Shaping a nanobody against flavoredoxin

A tryptophan sits in a surface loop of flavoredoxin from Eubacteriales, the target here, at a site that also holds several glycines, arginines and lysines. The binder is a nanobody whose CDR2 and CDR3 loops reach this site. All structures and outcomes below come from computation, and none has been checked by experiment.

The target, possibly one domain of the protein: MNQLDYTDKMDLVTRQLGNGGVFLNTGSLDAPNTMTIGWGSVGVYWGKPVFVVMVRYSRHSFKAINEMKNFTVSIPLHDMKKELGYCGTRTGREGNKFAACGLTAEAAQSVTAPIVGECELHYECKVIAKQSMEPTLVCPDILQRYYGDGDFHTYFYGEIVNCYEK

The starting nanobody: QVQLQESGGGLVQAGGSLRLSCAASGNIDSFAFVGWYRQAPGKEREFVAGIFDDDDTFYADSVKGRFTISRDNAKNTVYLQMNSLKPEDTAVYYCAVLENLSNWEYGHFDYWGQGTQVTVSS

A model of the two together, with the target as the first chain:
Amino acid sequence: MNQLDYTDKMDLVTRQLGNGGVFLNTGSLDAPNTMTIGWGSVGVYWGKPVFVVMVRYSRHSFKAINEMKNFTVSIPLHDMKKELGYCGTRTGREGNKFAACGLTAEAAQSVTAPIVGECELHYECKVIAKQSMEPTLVCPDILQRYYGDGDFHTYFYGEIVNCYEK
Amino acid sequence: QVQLQESGGGLVQAGGSLRLSCAASGNIDSFAFVGWYRQAPGKEREFVAGIFDDDDTFYADSVKGRFTISRDNAKNTVYLQMNSLKPEDTAVYYCAVLENLSNWEYGHFDYWGQGTQVTVSS
Repeated sequence: MNQLDYTDKMDLVTRQLGNGGVFLNTGSLDAPNTMTIGWGSVGVYWGKPVFVVMVRYSRHSFKAINEMKNFTVSIPLHDMKKELGYCGTRTGREGNKFAACGLTAEAAQSVTAPIVGECELHYECKVIAKQSMEPTLVCPDILQRYYGDGDFHTYFYGEIVNCYEK
Repeated sequence: QVQLQESGGGLVQAGGSLRLSCAASGNIDSFAFVGWYRQAPGKEREFVAGIFDDDDTFYADSVKGRFTISRDNAKNTVYLQMNSLKPEDTAVYYCAVLENLSNWEYGHFDYWGQGTQVTVSS
């Protein structure tokens, strides 16, 4: 396990977000949840390293993040396209989505949300802000393409409290 | 706008076979992922099978070994070969496409077909 600065692998994070996604993990080791996400960013907000993730209001992860106020992001640095696809095509309603998607939940170091054991790169985050989308401030073609059903994302600003490669 | 047209559904006896087709009005080999979903009356829409632009595939557990997804780029069409059909396979089958893997999110595909009915009699 190699402790990292939040900037050390940012290029790999952005590349993987654009190429099949990453795992957004919520809940606890006893009641774990995960979902595939393809949109997000790592940057600096309020003088802190922040991982911004987007979650639609309708998702199980939305409620979990609001209640627990922490999450992890697990990034595969090898081909996990099928696991990302399984996670992206299954509901979280049956509880242990890790097992259903062929994934192993492992304890995080600094937060209650688990990590995906099969992934190499992990960001552990505490929520310090959230922001609802304002539809009148979003480009009309983005609204039409991604939000025709009215199921908008909320941005969650997670202060990165731990970053490491296994 | 891209339009998807499913075909090949119908009535078949248990143990029989059907081949579904999904033809796109655009160039389907420009899409990152093509999937088949199905919805039985009173049930949620569920994933069946998918194929990536590099021809890698994956399947729901309930159809593994019985269904095969494939792509014919010359015909701009994706197929679902369904063998050893069971009454539980009765559903409307939908084709769905994802233009870019960065848009991968459950239930939110870029384009959906209107569906084709498959009915498996016991």

Numbering is sequential along each chain and follows no antibody scheme. Each trial mutates the running best, initially the starting nanobody.

What do Ser102Gly and Glu105Asp do to CDR3? The pair scores above the start and becomes the running best. Ser102 hydrogen-bonded through its backbone to the target's Trp39, whereas glycine bonds to the backbone of the target's Gly18. The shorter acid at 105 keeps its salt bridge to the target's Arg56, loses the one to Arg59 and rests against Trp39. The loop may settle better, but neither mutation can be credited alone.

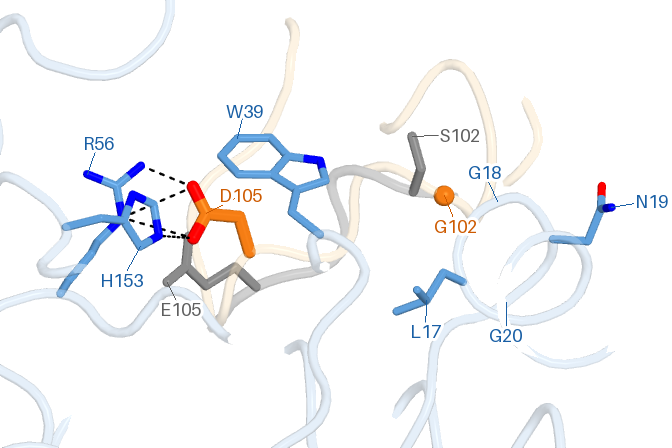
Glu105Asp and Ser102Gly near target Gly18, Trp39, Arg56 and His153, with old side chains gray, new ones orange and target residues blue. Only one of the repeated predictions is pictured each time, with dashes for its possible hydrogen bonds; a bond that most other predictions lack is treated as absent in the text.

How does Gly107Asn, also in CDR3, fare? It is predicted to bind more tightly and is carried forward. A backbone hydrogen bond to the target's Gly88 disappears, and asparagine finds no lasting partner. The benefit may be indirect, since the binder's Glu44 and Asp56 gain salt bridges to the target's Arg93 and Lys82.

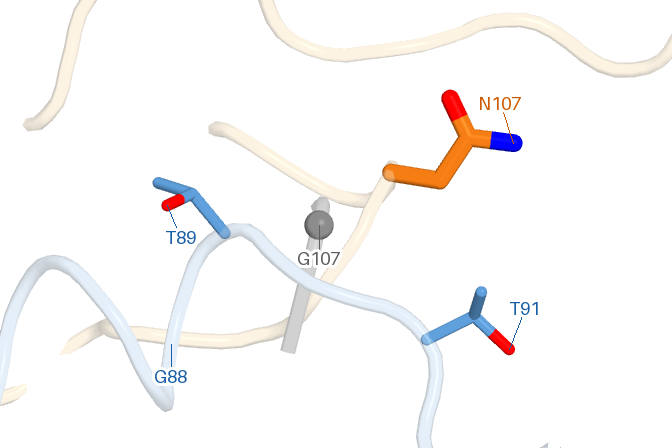
Gly107Asn beside target Gly88, Thr89 and Thr91.

What follows from Asp56Glu in CDR2 with Trp104Tyr in CDR3? This variant scores below the running best. Glutamate still touches the target's Lys82, but without aspartate's salt bridge. Tyrosine covers much the same target surface as tryptophan (Thr36, Gly85, Gly88 and Thr89), yet loses the hydrogen bond to Gly20's backbone. Either loss could be responsible.

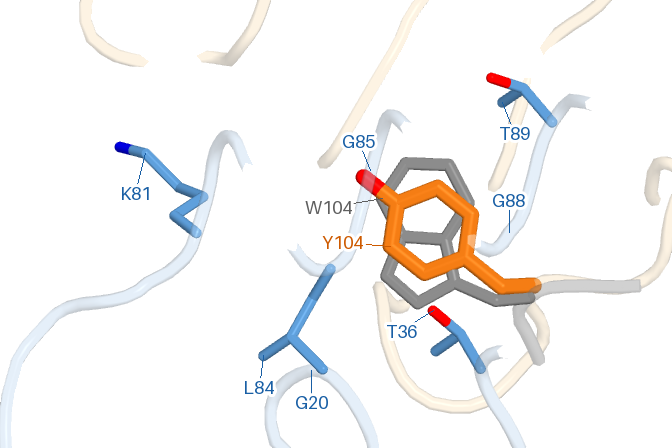
Trp104Tyr among target Gly20, Thr36, Gly85, Gly88 and Thr89.

What is the effect of Asp105Gly and Asp110Ala in CDR3? Predicted binding weakens. In the running best, Asp105 pairs with the target's Arg56 and Arg59, and Asp110 with its Arg145. All these salt bridges go, and a new backbone bond from Gly105 to the target's Gly88 apparently cannot compensate.

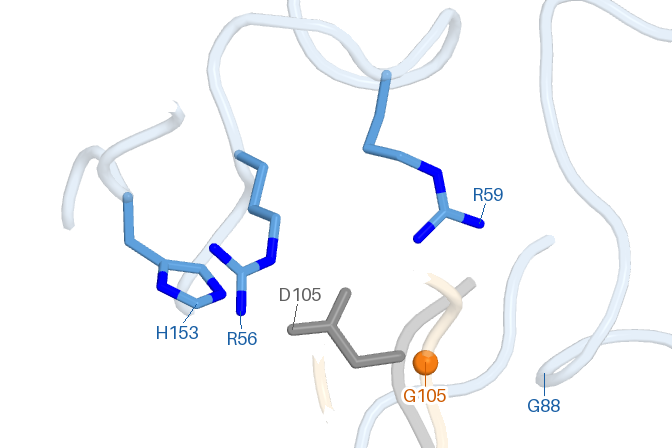
Asp105Gly near target Arg56, Arg59 and Gly88.

Where do Asp56Thr and CDR3's Tyr106Asp leave the design? They put it below the running best. Threonine cannot keep the salt bridge to the target's Lys82. Aspartate at 106 gives up tyrosine's packing on the target's Thr89, Arg90 and Thr91 and pairs with Arg59, which the binder's Asp105 releases. The new acid may merely take over its neighbor's partner.

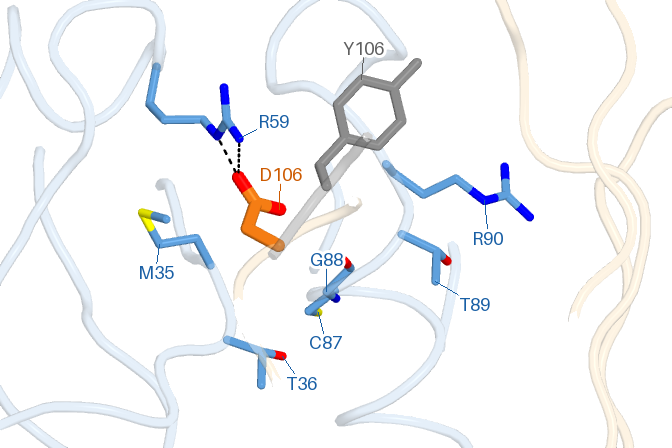
Tyr106Asp with target Met35, Arg59, Thr89 and Arg90.

And Asp105Asn by itself? The model predicts weaker binding. Asparagine is about the size of aspartate and hydrogen-bonds to the target's Arg56 and His153, but forms no salt bridge with Arg56 or Arg59. So small a change in shape suggests that the negative charge itself matters here.

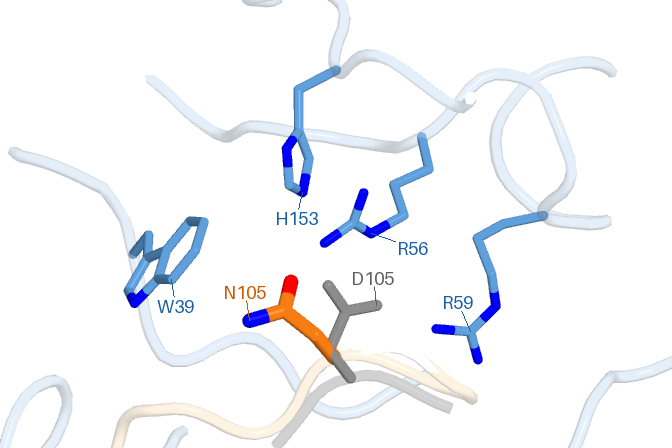
Asp105Asn facing target Trp39, Arg56, Arg59 and His153.

What comes of Phe58Asn in CDR2 with His108Met in CDR3? The result scores far below the running best. Phenylalanine lay against the target's Gly85 and Tyr86, which asparagine only grazes. Methionine still rests on the target's Arg56 but lacks histidine's hydrogen bonds to Arg59 and Asp149. The blame cannot be divided between them.

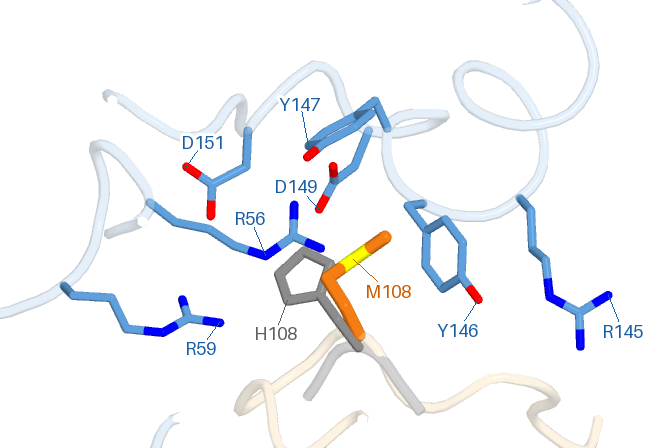
His108Met among target Arg56, Arg59, Tyr146 and Asp149.

How does the design respond to Phe52Gly in CDR2? It is predicted to bind much more weakly. The ring lay against the target's Lys81, and glycine makes no stable contact. The binder's Asp56 also loses its hold on the target's Lys81 and Lys82, so the ring probably both covers the lysine's hydrocarbon stem and supports the loop.

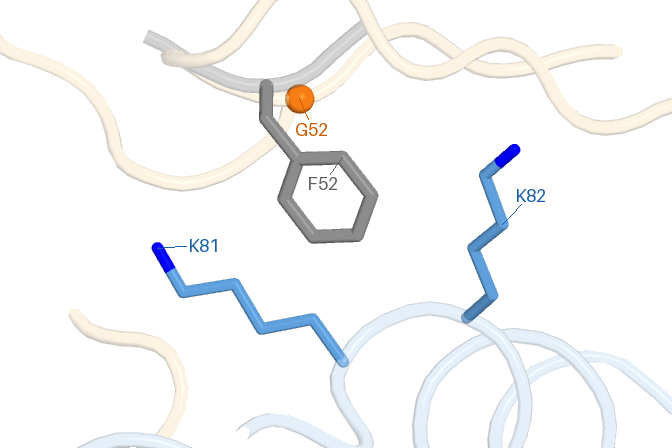
Phe52Gly beside target Lys81 and Lys82.

What does Leu101Glu in CDR3 bring? It scores below the running best. Leucine sat against the target's Gly20, whereas glutamate only brushes that region and makes no salt bridge with nearby Lys81. A nonpolar side chain seems better suited to this patch of backbone.

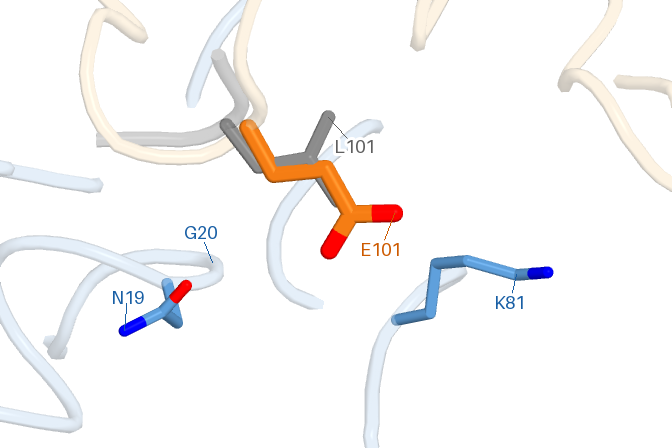
Leu101Glu near target Asn19, Gly20 and Lys81.

What happens with Gly102Lys? Binding is predicted to be weaker. Lysine keeps the backbone hydrogen bond to the target's Trp39 and adds contact with Gly18. However, the binder's Asn103 and Trp104 lose their hydrogen bonds to the target's Trp39 and Gly20, suggesting that a long side chain here unsettles the loop.

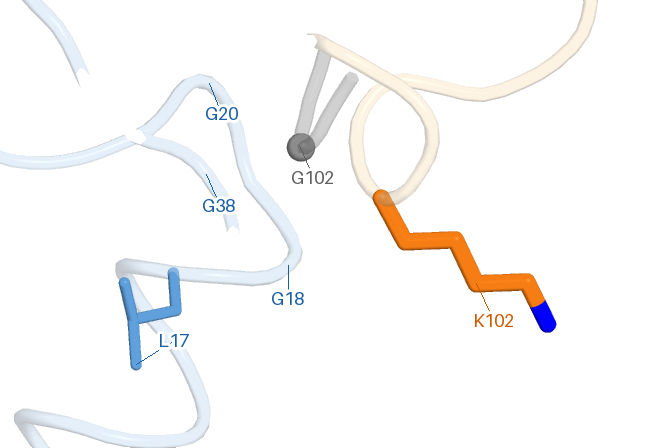
Gly102Lys next to target Leu17, Gly18, Gly20 and Gly38.

How do Asp54Lys in CDR2 and Trp104Asp fare together? They score far below the running best. Lysine at 54 removes a salt bridge to the target's Lys81 and brings a like charge instead. The binder shifts position, and Asp104 leaves tryptophan's patch around the target's Gly85 and Gly88 to pair with Arg56. Losing that broad ring may have unseated the binder, though the charge reversal could contribute.

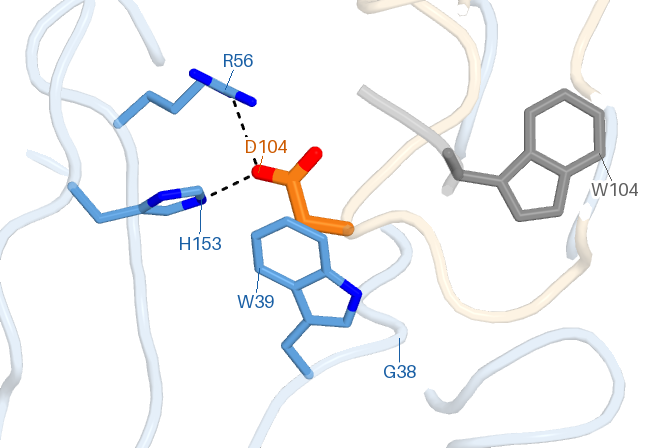
Trp104Asp near target Gly38, Trp39, Arg56 and His153, with the old binder overlaid on the new pose.

What about Asn103Ser with Tyr106Phe in CDR3? The pair is predicted to bind more weakly. Asparagine touched and hydrogen-bonded to the target's Trp39, which serine hardly reaches. Phenylalanine preserves tyrosine's contacts and adds the target's Gly88, so suspicion falls on position 103, without being confirmed.

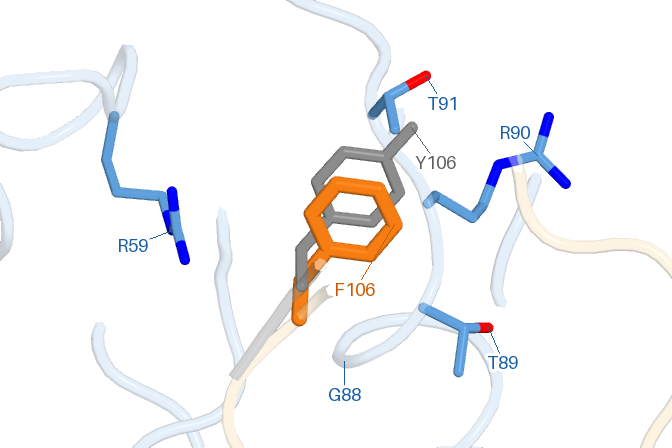
Tyr106Phe against target Arg59, Gly88, Thr89, Arg90 and Thr91.

How does Asn103Tyr compare? It scores far below the running best. Despite its size, tyrosine makes only glancing contact with the target's Trp39 and Tyr146, and the binder's Trp104 loses its bond to the target's Gly20. The ring is probably too bulky to sit where asparagine does.

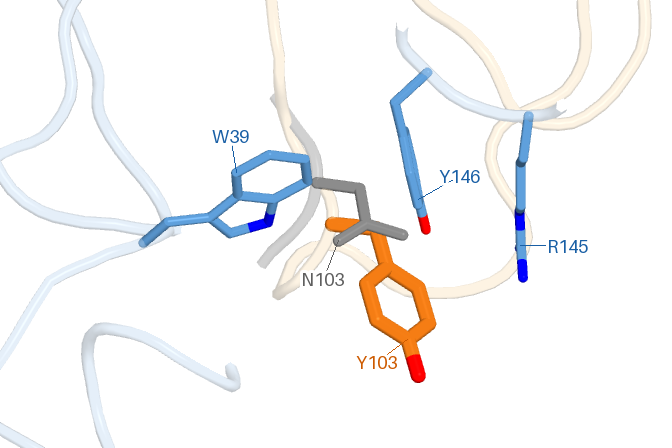
Asn103Tyr near target Trp39, Arg145 and Tyr146.

What do Phe58Ile and Tyr106Val achieve? They score above the running best, and both are carried forward. Isoleucine keeps phenylalanine's contacts with the target's Gly85 and Tyr86 and adds Lys82. Valine holds the target's Thr89 and Arg90 and the backbone bond to Arg59, giving up Thr91. Compact branched side chains appear sufficient at both positions, though their separate contributions are unknown.

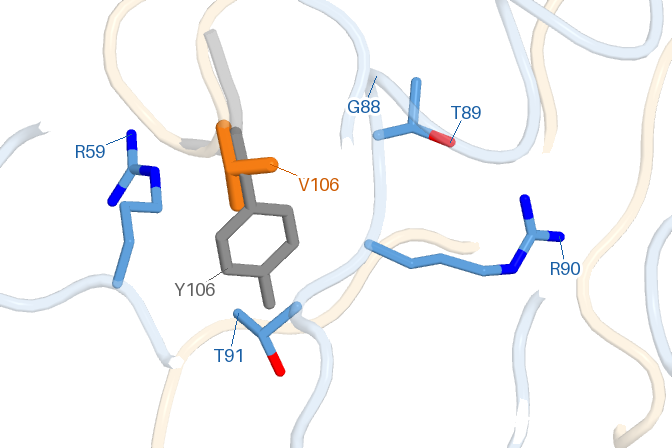
Tyr106Val by target Arg59, Thr89, Arg90 and Thr91.

What does Ile58Asp change? The design scores about level with the running best, so isoleucine stays. Packing on the target's Lys82, Gly85 and Tyr86 gives way to a salt bridge with its Arg90. The two arrangements seem roughly equivalent, so position 58 need not be hydrophobic.

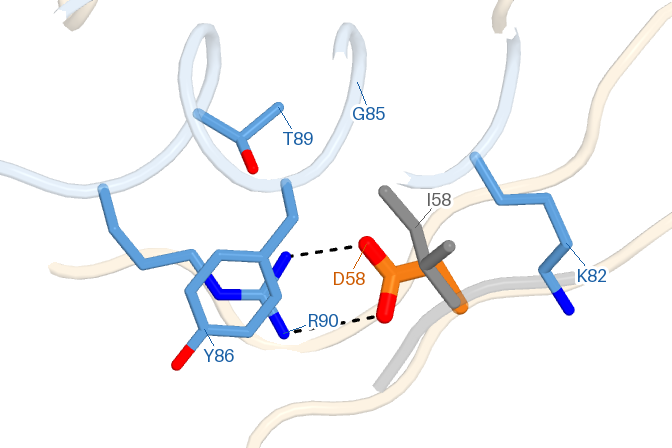
Ile58Asp among target Lys82, Gly85, Tyr86 and Arg90.

How does Phe109Met in CDR3 turn out? Predicted binding is essentially unchanged, and phenylalanine stays. The ring only skimmed the target's Thr89, and methionine has no consistent contact, so there was probably little to lose.

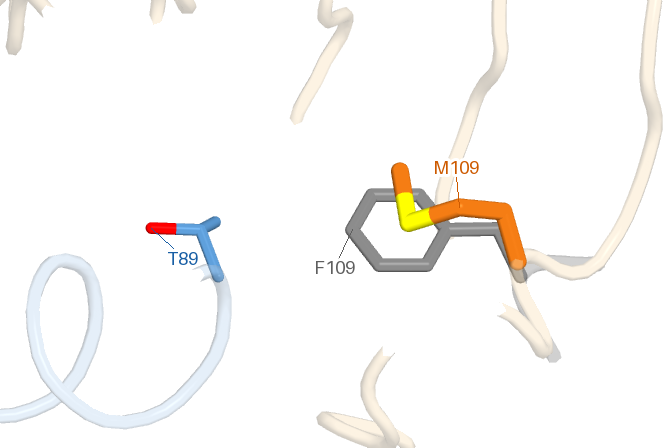
Phe109Met near target Thr89.

What results from Asn103Pro with Asp110Asn? The pair is predicted to bind more tightly and becomes the running best. Proline trades asparagine's hydrogen bond to the target's Trp39 for packing on Gly38 and Trp39, and may stiffen the loop. Asn110 loses the salt bridge to the target's Arg145. Neither polar link is therefore indispensable, although neither mutation is tested alone.

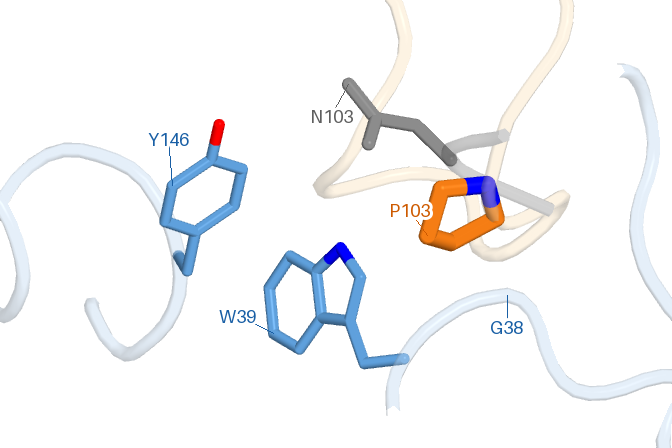
Asn103Pro against target Gly38, Trp39 and Tyr146.

This design is the overall best, scoring far above the start with a confidently predicted interface. It carries Phe58Ile, Ser102Gly, Asn103Pro, Glu105Asp, Tyr106Val, Gly107Asn and Asp110Asn.

Its sequence: QVQLQESGGGLVQAGGSLRLSCAASGNIDSFAFVGWYRQAPGKEREFVAGIFDDDDTIYADSVKGRFTISRDNAKNTVYLQMNSLKPEDTAVYYCAVLENLGPWDVNHFNYWGQGTQVTVSS

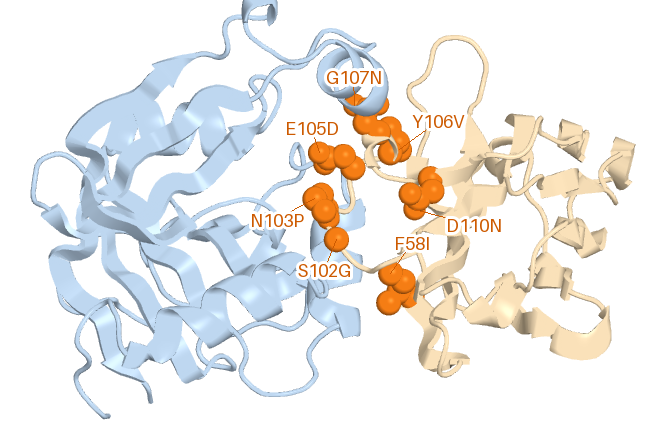
The final complex, with the target pale blue, the binder pale orange and side chains that differ from the start as orange spheres.

The predictions favor a binder that packs closely on the target's glycine-rich surface and places acids by its basic residues. The clearest evidence, from single mutations, supports an aromatic ring at binder position 52 against the target's Lys81, a nonpolar residue at 101 against Gly20, and a negative charge at 105 between Arg56 and Arg59. Glycine at 102 and asparagine at 107 are also favored.

Paired mutations suggest, less firmly, keeping the binder's Trp104 over the target's Thr36 and Gly85 to Thr89, aspartates at 54 and 56 by its lysines, and histidine at 108 near its Arg56. They also support a compact residue such as proline at 103 against the target's Trp39, and valine at 106. Binder position 58 accepts isoleucine or aspartate, and 109 tolerates methionine. The predictions argue against stripping the ring from 52, neutralizing 105, putting glutamate at 101 or lysine at 102, and crowding 103 with tyrosine.